# Editing a nanobody against a single-stranded DNA-binding protein

The starting design is a 115-residue nanobody that lays its framework face and CDR loops against the single-stranded DNA-binding protein from 16SrIII. All structures and binding effects here are model predictions, not experimental findings.

Target sequence: MINKVILVGRITKDPELYFINGNIPLVRFILAVNRNFINNEGDKEADFIRCVVWNKIAENLFKYVVKGSLIGVEGRIKVNVIDKDKEEKKFITEVQCQSIQYLDFKKEK

Starting design: EVQLVESGGGLVQTGDSLRLSCAASGSSLSDALLAWFRQAPGKQRELVARVTPNGRISYADFAKVRFTISRDTAKQTVYLQMSSLRPEDTAVYYCAVFGPKDNYWGQGTQVTVSS

Predicted starting complex, target first:
């Protein structure tokens, strides 16, 4: 079934690379995506989107991206259920990134 | 082809300092991201510090105050200066080079911090 997300935004912190289950590379990050309007106080608001990227794409993002880098994200929504015990259910929504476009060309030398 | 050899690990006491070194042979490090990672028993391998090809340095939160990454391009060597060591810093420390084509890892050096 159709499940597609396309975002352009800036990463909010320098990426940290982790290795899960032995050798699976992973980066989790927050993408700040500006809204197309200014609020009543004259400020431009942003949505802060939880993203996850795996494998070679994670290693490449770790190699090339710093705090504030502008990137394009193509991926899908993944919803995780925390606490499968019947007491409390929490739903964590993440964008599982399938491709990353590096859009910050001004930081050349 | 890059080969990495870590050194400088060992047994130290809480509060001590250590300097880890990573000697690289083969290709130049100028276009590579250089990093230190660590893995404590039963835990995931985690970033300690990195330096990008453009010279930008970043640290994991636990390392920001106490650890310093640096490089000596003339010697093709990467350093991790660790100060105010704590028992929770006990881990195998790995040097890593993320190059344009391939990534390379050292064999690791053990750091053990006793109470």
């Amino acid at each position: 079934m159709i499940n597609k997300v396309i975002l352009v935004g800036r990463i909010t912190k320098d990426p940290e690379l982790y290795f899960i289950n032995g050798n699976i590379p992973l980066v989790r990050f927050i993408l700040a995506v500006n809204r197309n309007f200014i609020n009543n106080e004259g400020d431009k608001e942003a949505d802060f989107i939880r993203c996850v990227v795996w494998n070679k794409i994670a290693e490449n993002l770790f190699k090339y991206v710093v705090k504030g880098s502008l990137i394009g994200v193509e991926g899908r929504i993944k919803v995780n259920v925390i606490d499968k015990d019947k007491e409390e259910k929490k739903f964590i929504t993440e964008v599982q990134c399938q491709s990353i476009q590096y859009l910050d060309f001004k930081k050349e030398k | 082809e890059v080969q990495l050899v870590e050194s400088g690990g060992g047994l130290v006491q809480t509060g001590d300092s250590l300097r880890l070194s990573c000697a690289a042979s083969g290709s130049s490090l100028s276009d590579a991201l250089l990093a230190w990672f660590r893995q404590a028993p039963g835990k995931q391998r985690e970033l300690v510090a990195r330096v990008t090809p453009n010279g930008r340095i970043s640290y994991a939160d636990f390392a920001k105050v106490r650890f310093t990454i640096s490089r000596d391009t003339a010697k093709q060597t990467v350093y991790l200066q660790m100060s105010s060591l704590r028992p929770e810093d006990t881990a195998v420390y790995y040097c890593a080079v993320f190059g344009p084509k391939d990534n390379y890892w050292g064999q690791g050096t053990q750091v053990t911090v006793s109470s």

Numbering is sequential along each chain, with no antibody scheme. Binder Leu33, Phe37, Leu47, Phe98 and Trp105 cover a hydrophobic patch formed by target Leu17, Phe19 and Phe62. On one side, binder Arg50 and Arg56 form salt bridges with target Asp14. On the other, CDR3 meets the target helix bearing Glu59 and Lys63.

## Asn103Ser

Which binds more tightly, the Asn103Ser variant or the starting design?

Prediction: Neither; they look equivalent. In CDR3, Asn103 hydrogen-bonds to target Glu59, which the shorter serine hardly reaches. That bond seems dispensable, though new contacts, including binder Phe98 against Glu59, may compensate. The starting design remains the running best.

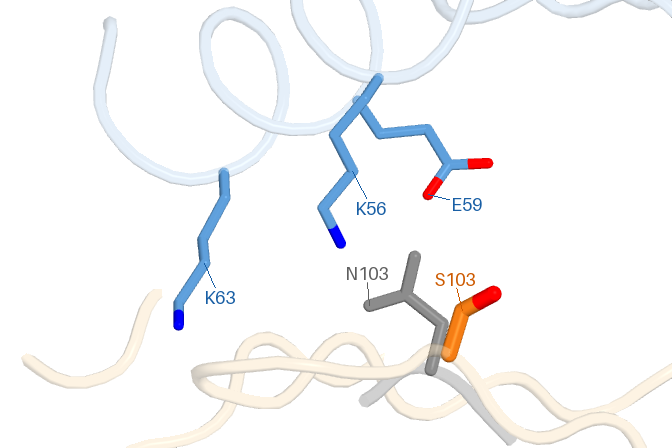
Asn103Ser near target Lys56, Glu59 and Lys63, with the old side chain gray, the new one orange and target residues blue. In every panel, a dashed line is a polar contact in that particular model; the text goes by what most predictions agree on, which may be fewer bonds.

## Ser58Asp

Can the Ser58Asp variant out-bind the running best?

Prediction: No, it falls short. Ser58 in CDR2 rests against target Asp14, whereas aspartate finds no lasting partner, and the backbone bond between binder Arg45 and target Phe19 disappears. Extra bulk may be responsible, perhaps compounded by charge repulsion. Serine stays.

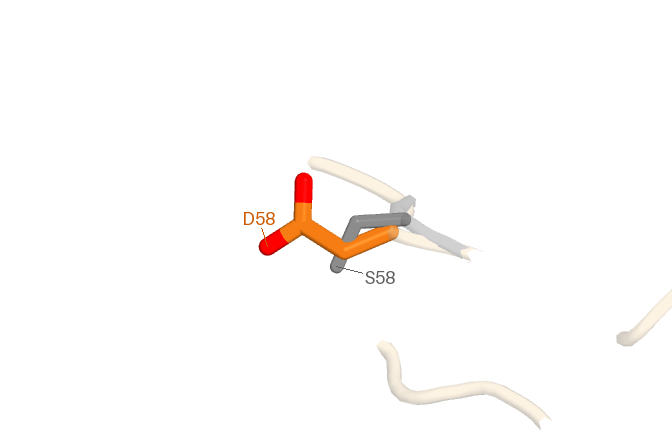
Ser58Asp, with the old binder laid onto the new pose and no target residue near enough to draw.

## Arg50Glu and Phe98Leu

Is binding preserved, improved or reduced following Arg50Glu with Phe98Leu?

Prediction: Greatly reduced. Besides pairing with target Asp14, Arg50 in CDR2 hydrogen-bonds to the target backbone at Phe62 and Val65. Phe98 in CDR3 lies against target Leu17, Phe62 and Lys63. The variant cannot be placed reliably. Charge reversal and loss of the ring are both plausible causes, and neither edit is kept.

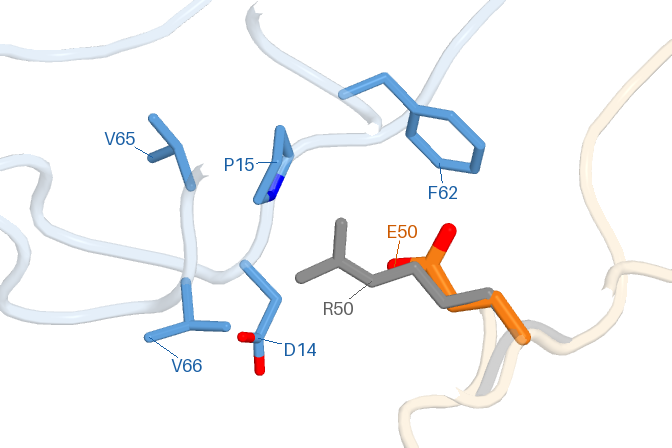
Arg50Glu laid onto the earlier pose, near target Asp14, Phe62 and Val65.

## Arg56Lys

Compare the Arg56Lys variant with the running best: which binds more tightly?

Prediction: Neither has a clear edge. Lysine at this CDR2 position keeps the contact with target Val66 but loses the salt bridge to Asp14, suggesting that this bridge adds little. The edit is set aside.

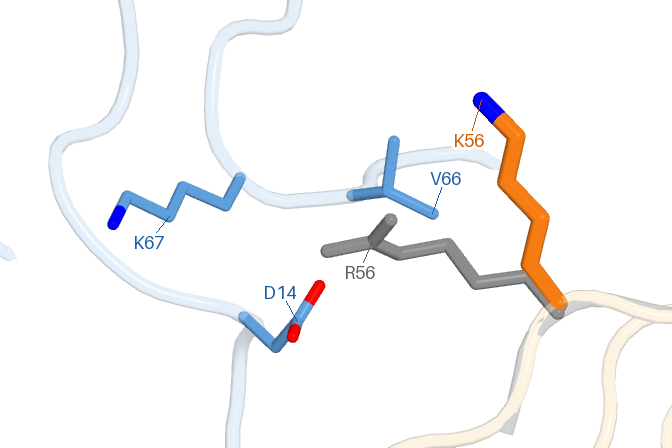
Arg56Lys beside target Asp14, Val66 and Lys67.

## Gly99Asn

Can the Gly99Asn variant bind more tightly than the running best?

Prediction: No, it ties. This CDR3 residue hydrogen-bonds to target Lys63 through its backbone, which asparagine does too. The added side chain gains no contact, and glycine stays.

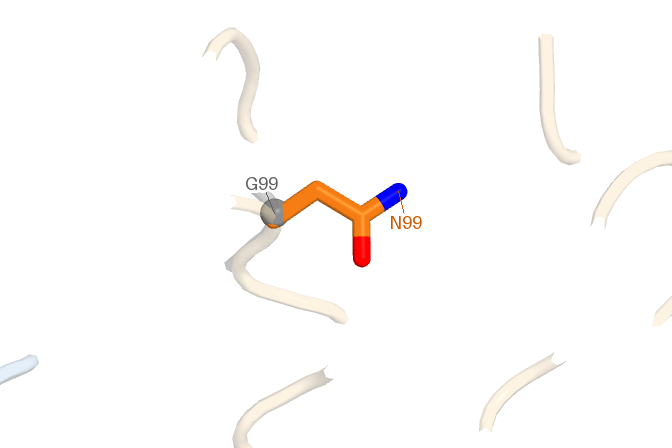
Gly99Asn, with no target residue close enough to draw.

## Leu33Tyr

Does Leu33Tyr preserve, improve or reduce binding?

Prediction: It reduces binding. Leu33 in CDR1 touches target Phe62 and Lys63. Tyrosine bonds to the Lys63 backbone and reaches target Lys109, but leaves Phe62. Binder Phe37 also loses Phe62, and binder Arg50 loses its salt bridge. The larger ring may shift the interface at a cost that new contacts cannot repay. The edit is dropped.

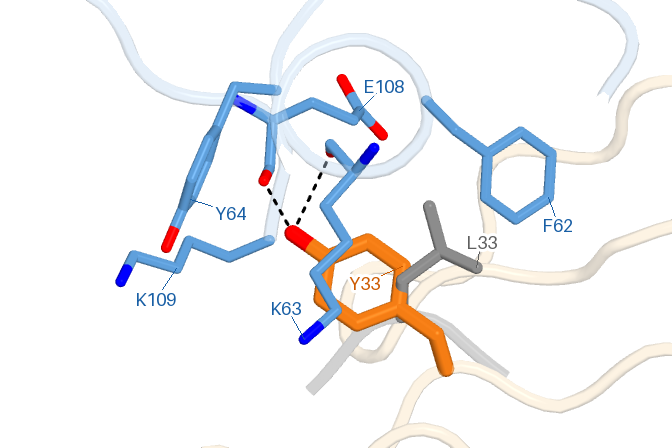
Leu33Tyr with target Phe62, Lys63 and Lys109.

## Thr52Ser

Which holds the target more tightly, the Thr52Ser variant or the running best?

Prediction: They look alike. Thr52 in CDR2 only grazes target Val66, and serine has no stable contact. Binder Arg50 loses several interactions, including its bridge to target Asp14, while binder Ser58 gains a possibly compensating hydrogen bond to Asp14. Threonine stays.

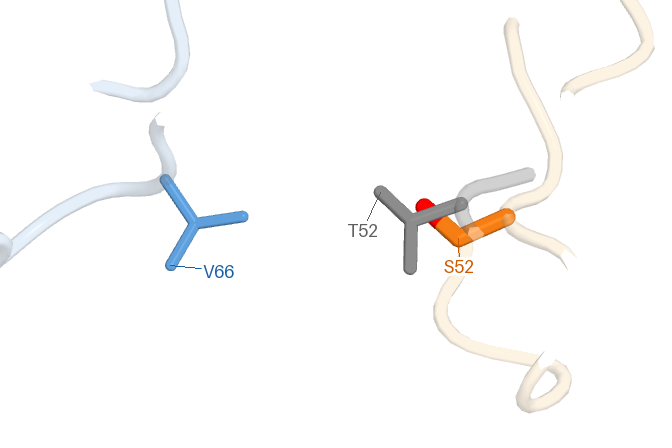
Thr52Ser near target Val66.

## Asn103Arg

Can the Asn103Arg variant out-bind the running best?

Prediction: Yes, it can. The hydrogen bond from CDR3 to target Glu59 gives way to a salt bridge, and the long arginine also lies against target Phe19. Reach and positive charge appear to outweigh the framework contacts lost at binder Gln44 and Arg45. This variant becomes the running best.

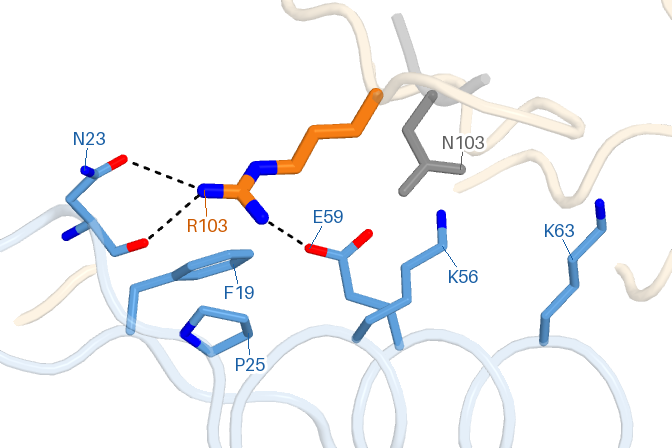
Asn103Arg among target residues including Phe19 and Glu59.

## Ser58Asn

Is binding preserved, improved or reduced following Ser58Asn?

Prediction: Sharply reduced. Asparagine keeps serine's contact with target Asp14 and adds a hydrogen bond, so the contacts do not explain the loss. Since aspartate also fares poorly, this CDR2 site may need a small side chain regardless of charge. Serine stays.

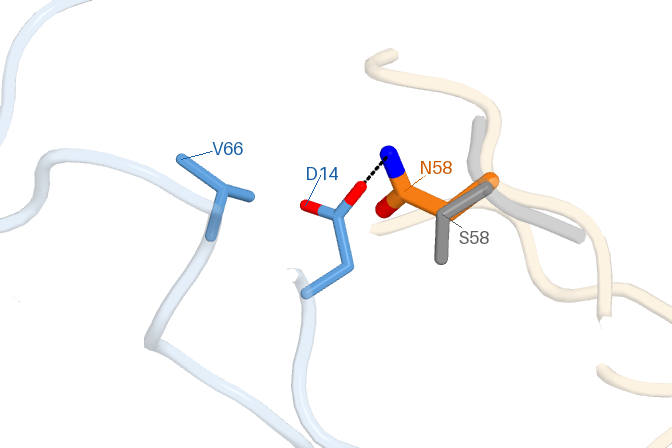
Ser58Asn beside target Asp14 and Val66.

## Arg50Lys

Compare the Arg50Lys variant with the running best: which binds more tightly?

Prediction: Neither; they are about level. Lysine retains the contact and hydrogen bond with target Phe62 but gives up Asp14, Pro15 and Val65. The conserved positive charge in CDR2, along with restored framework contacts, may cover the loss. Arginine stays.

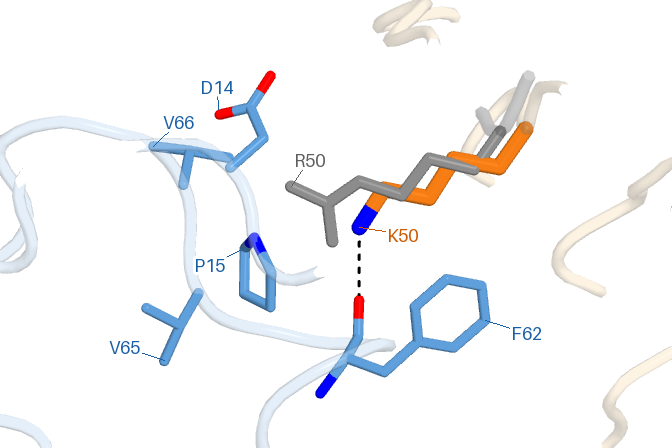
Arg50Lys with target Asp14, Pro15, Phe62 and Val65.

## Leu33Val

Can the Leu33Val variant bind more tightly than the running best?

Prediction: Yes. Valine touches target Phe62 and Lys63 as leucine does. Binder Gln44, Arg45 and Glu46 regain the target strand from Tyr18 to Ile20, although some other contacts lapse. A compact hydrophobic residue in CDR1 may let the framework settle better, consistent with the tyrosine result. Val33 joins Arg103 in the running best.

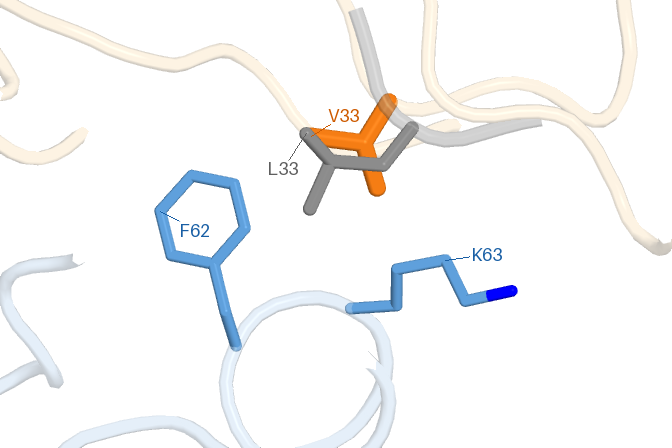
Leu33Val against target Phe62 and Lys63.

## Arg50Tyr and Arg56Tyr

Do Arg50Tyr and Arg56Tyr together preserve, improve or reduce binding?

Prediction: They reduce it severely. Both CDR2 arginines pair with target Asp14 in the running best, and with tyrosines no dependable binding arrangement emerges. Lost positive charge or crowding by the rings could be responsible, but this variant cannot separate the edits. Both are dropped.

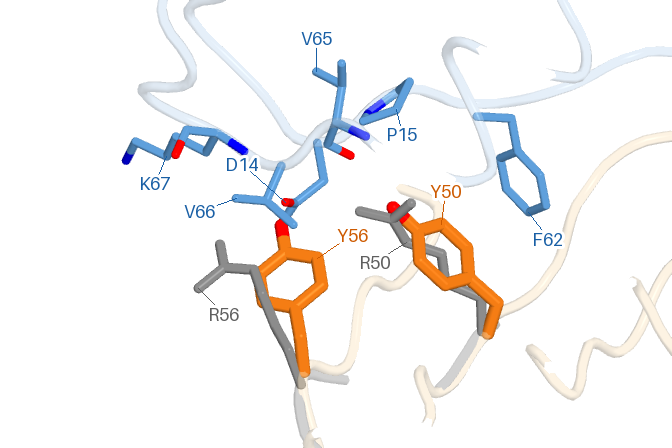
Arg50Tyr and Arg56Tyr laid onto the earlier pose, near target Asp14, Phe62 and Val66.

## Gly99Ser

Which binds more tightly, the Gly99Ser variant or the running best?

Prediction: Neither stands out. The bond from the CDR3 backbone to target Lys63 persists, as with asparagine, so the side chain seems to matter little. Glycine stays.

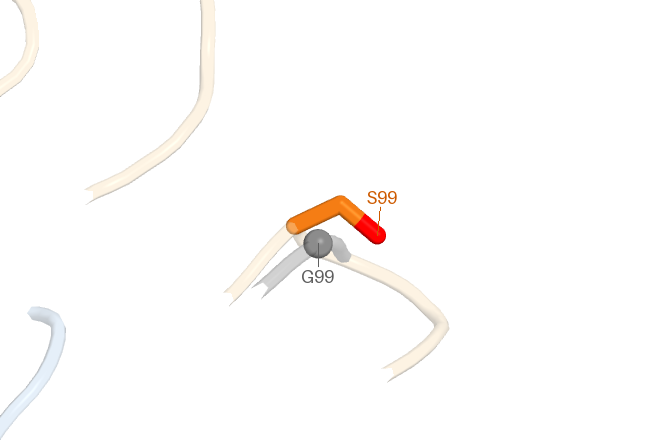
Gly99Ser, with no target residue within drawing range.

## Asn54Gly and Arg56Tyr

Can a variant with Asn54Gly and Arg56Tyr out-bind the running best?

Prediction: Yes, it can. In CDR2, Tyr56 replaces the salt bridge to target Asp14 with a hydrogen bond and close packing, while still touching target Val66. Binder Asn54 only brushes target Glu108, and glycine has no lasting contact. The ring may fit well, or glycine may relax the loop, so neither earns sole credit. Both are carried forward. The tolerance of Tyr56 here points to Arg50Tyr as the likelier problem in the double-tyrosine variant.

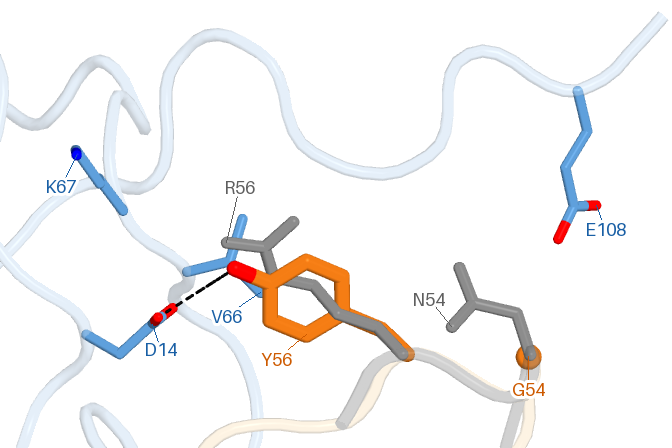
Asn54Gly and Arg56Tyr with target Asp14, Val66, Lys67 and Glu108.

## Arg103Tyr

Is binding preserved, improved or reduced following Arg103Tyr?

Prediction: Greatly reduced. Tyrosine still touches target Glu59 but loses the salt bridge and the contact with target Phe19. Binder Val33, Phe98 and Pro100 also lose contacts along the target helix. A neutral ring apparently cannot replace a flexible, positive side chain here, and arginine stays.

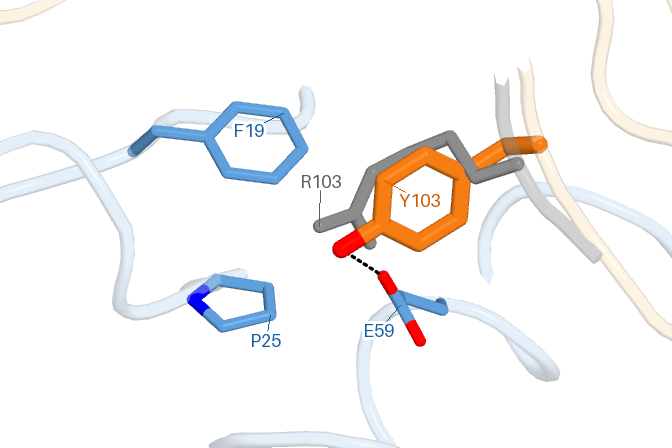
Arg103Tyr near target Phe19, Pro25 and Glu59.

## Phe98Val and Gly99Gln

Compare a variant carrying Phe98Val and Gly99Gln with the running best: which binds more tightly?

Prediction: The running best, by far. Its Phe98 spans target Leu17, Phe19, Glu59, Phe62 and Lys63, and its Gly99 backbone bonds to Lys63. The variant has no trustworthy modelled placement. Because position 99 tolerates other edits, loss of the ring is the likelier cause, though glutamine is untested alone. Neither edit is kept.

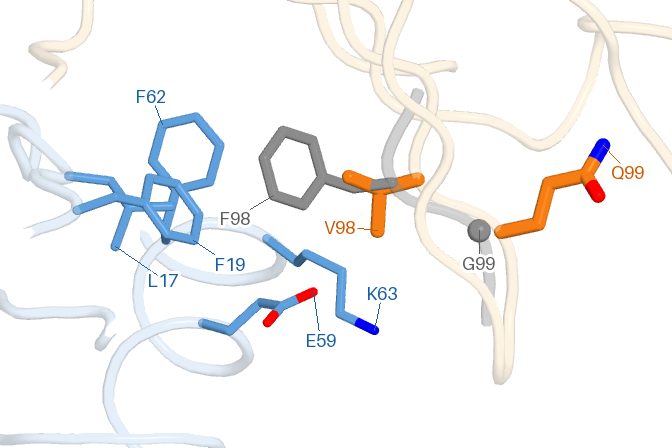
Phe98Val and Gly99Gln laid onto the earlier pose, near target Leu17, Phe19, Phe62 and Lys63.

## Pro100Ile

Can the Pro100Ile variant out-bind the running best?

Prediction: No, it ties. Either residue bonds to target Lys63 through the CDR3 backbone, so proline's rigid ring seems unnecessary for this contact. Proline stays.

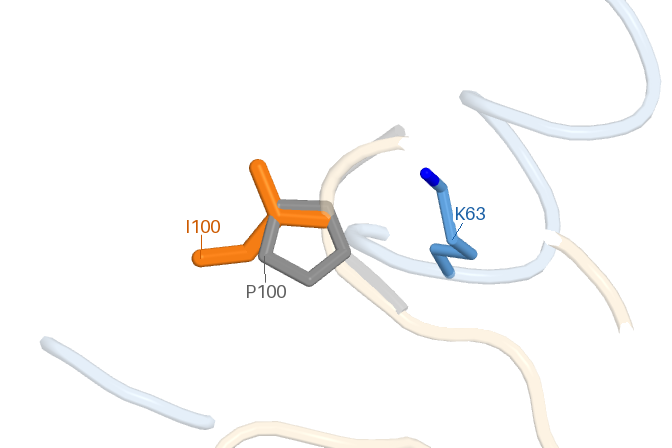
Pro100Ile beside target Lys63.

## Leu33Val, Asn54Gly, Arg56Tyr and Asn103Arg together

The overall best design carries these four edits. It is predicted to bind far better than the start, with a confidently modelled interface.

Final design: EVQLVESGGGLVQTGDSLRLSCAASGSSLSDAVLAWFRQAPGKQRELVARVTPGGYISYADFAKVRFTISRDTAKQTVYLQMSSLRPEDTAVYYCAVFGPKDRYWGQGTQVTVSS

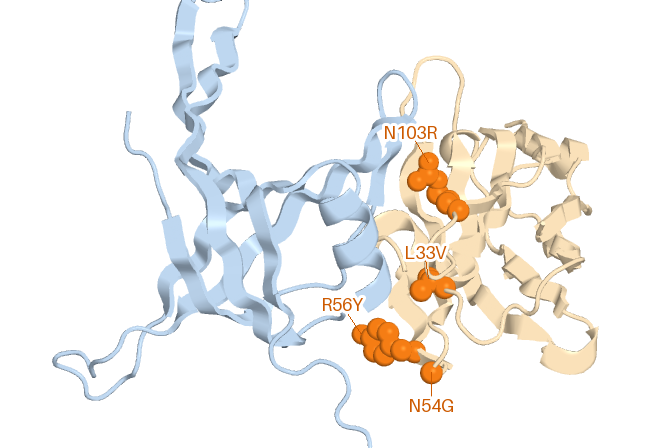
The final complex, with the target pale blue, the binder pale orange and side chains that differ from the start as orange spheres.

## What does this target want from a binder?

The predictions favor hydrophobic cover over target Leu17, Phe19 and Phe62. Binder Phe98 supplies it together with framework Phe37, Leu47 and Trp105, while the backbones of binder Arg45 and Leu47 bond to the target strand. These framework roles rest on modelled contacts alone, and Phe98 is edited only in pairs.

Around that core, the favored binder has compact, hydrophobic valine at 33 and arginine at 103 to reach target Glu59 and Phe19. Facing target Asp14, it has a positive residue at 50, small serine at 58, and tyrosine at 56 paired with glycine at 54. Binder positions 99 and 100 meet target Lys63 through their backbones and tolerate the single edits tried.

The predictions argue against tyrosine at 33 or 103, aspartate or asparagine at 58, and paired edits that remove the positive charge at 50 or the ring at 98. An added hydrogen bond is no guarantee of progress: binder Tyr33 and Asn58 each make one, yet both weaken predicted binding.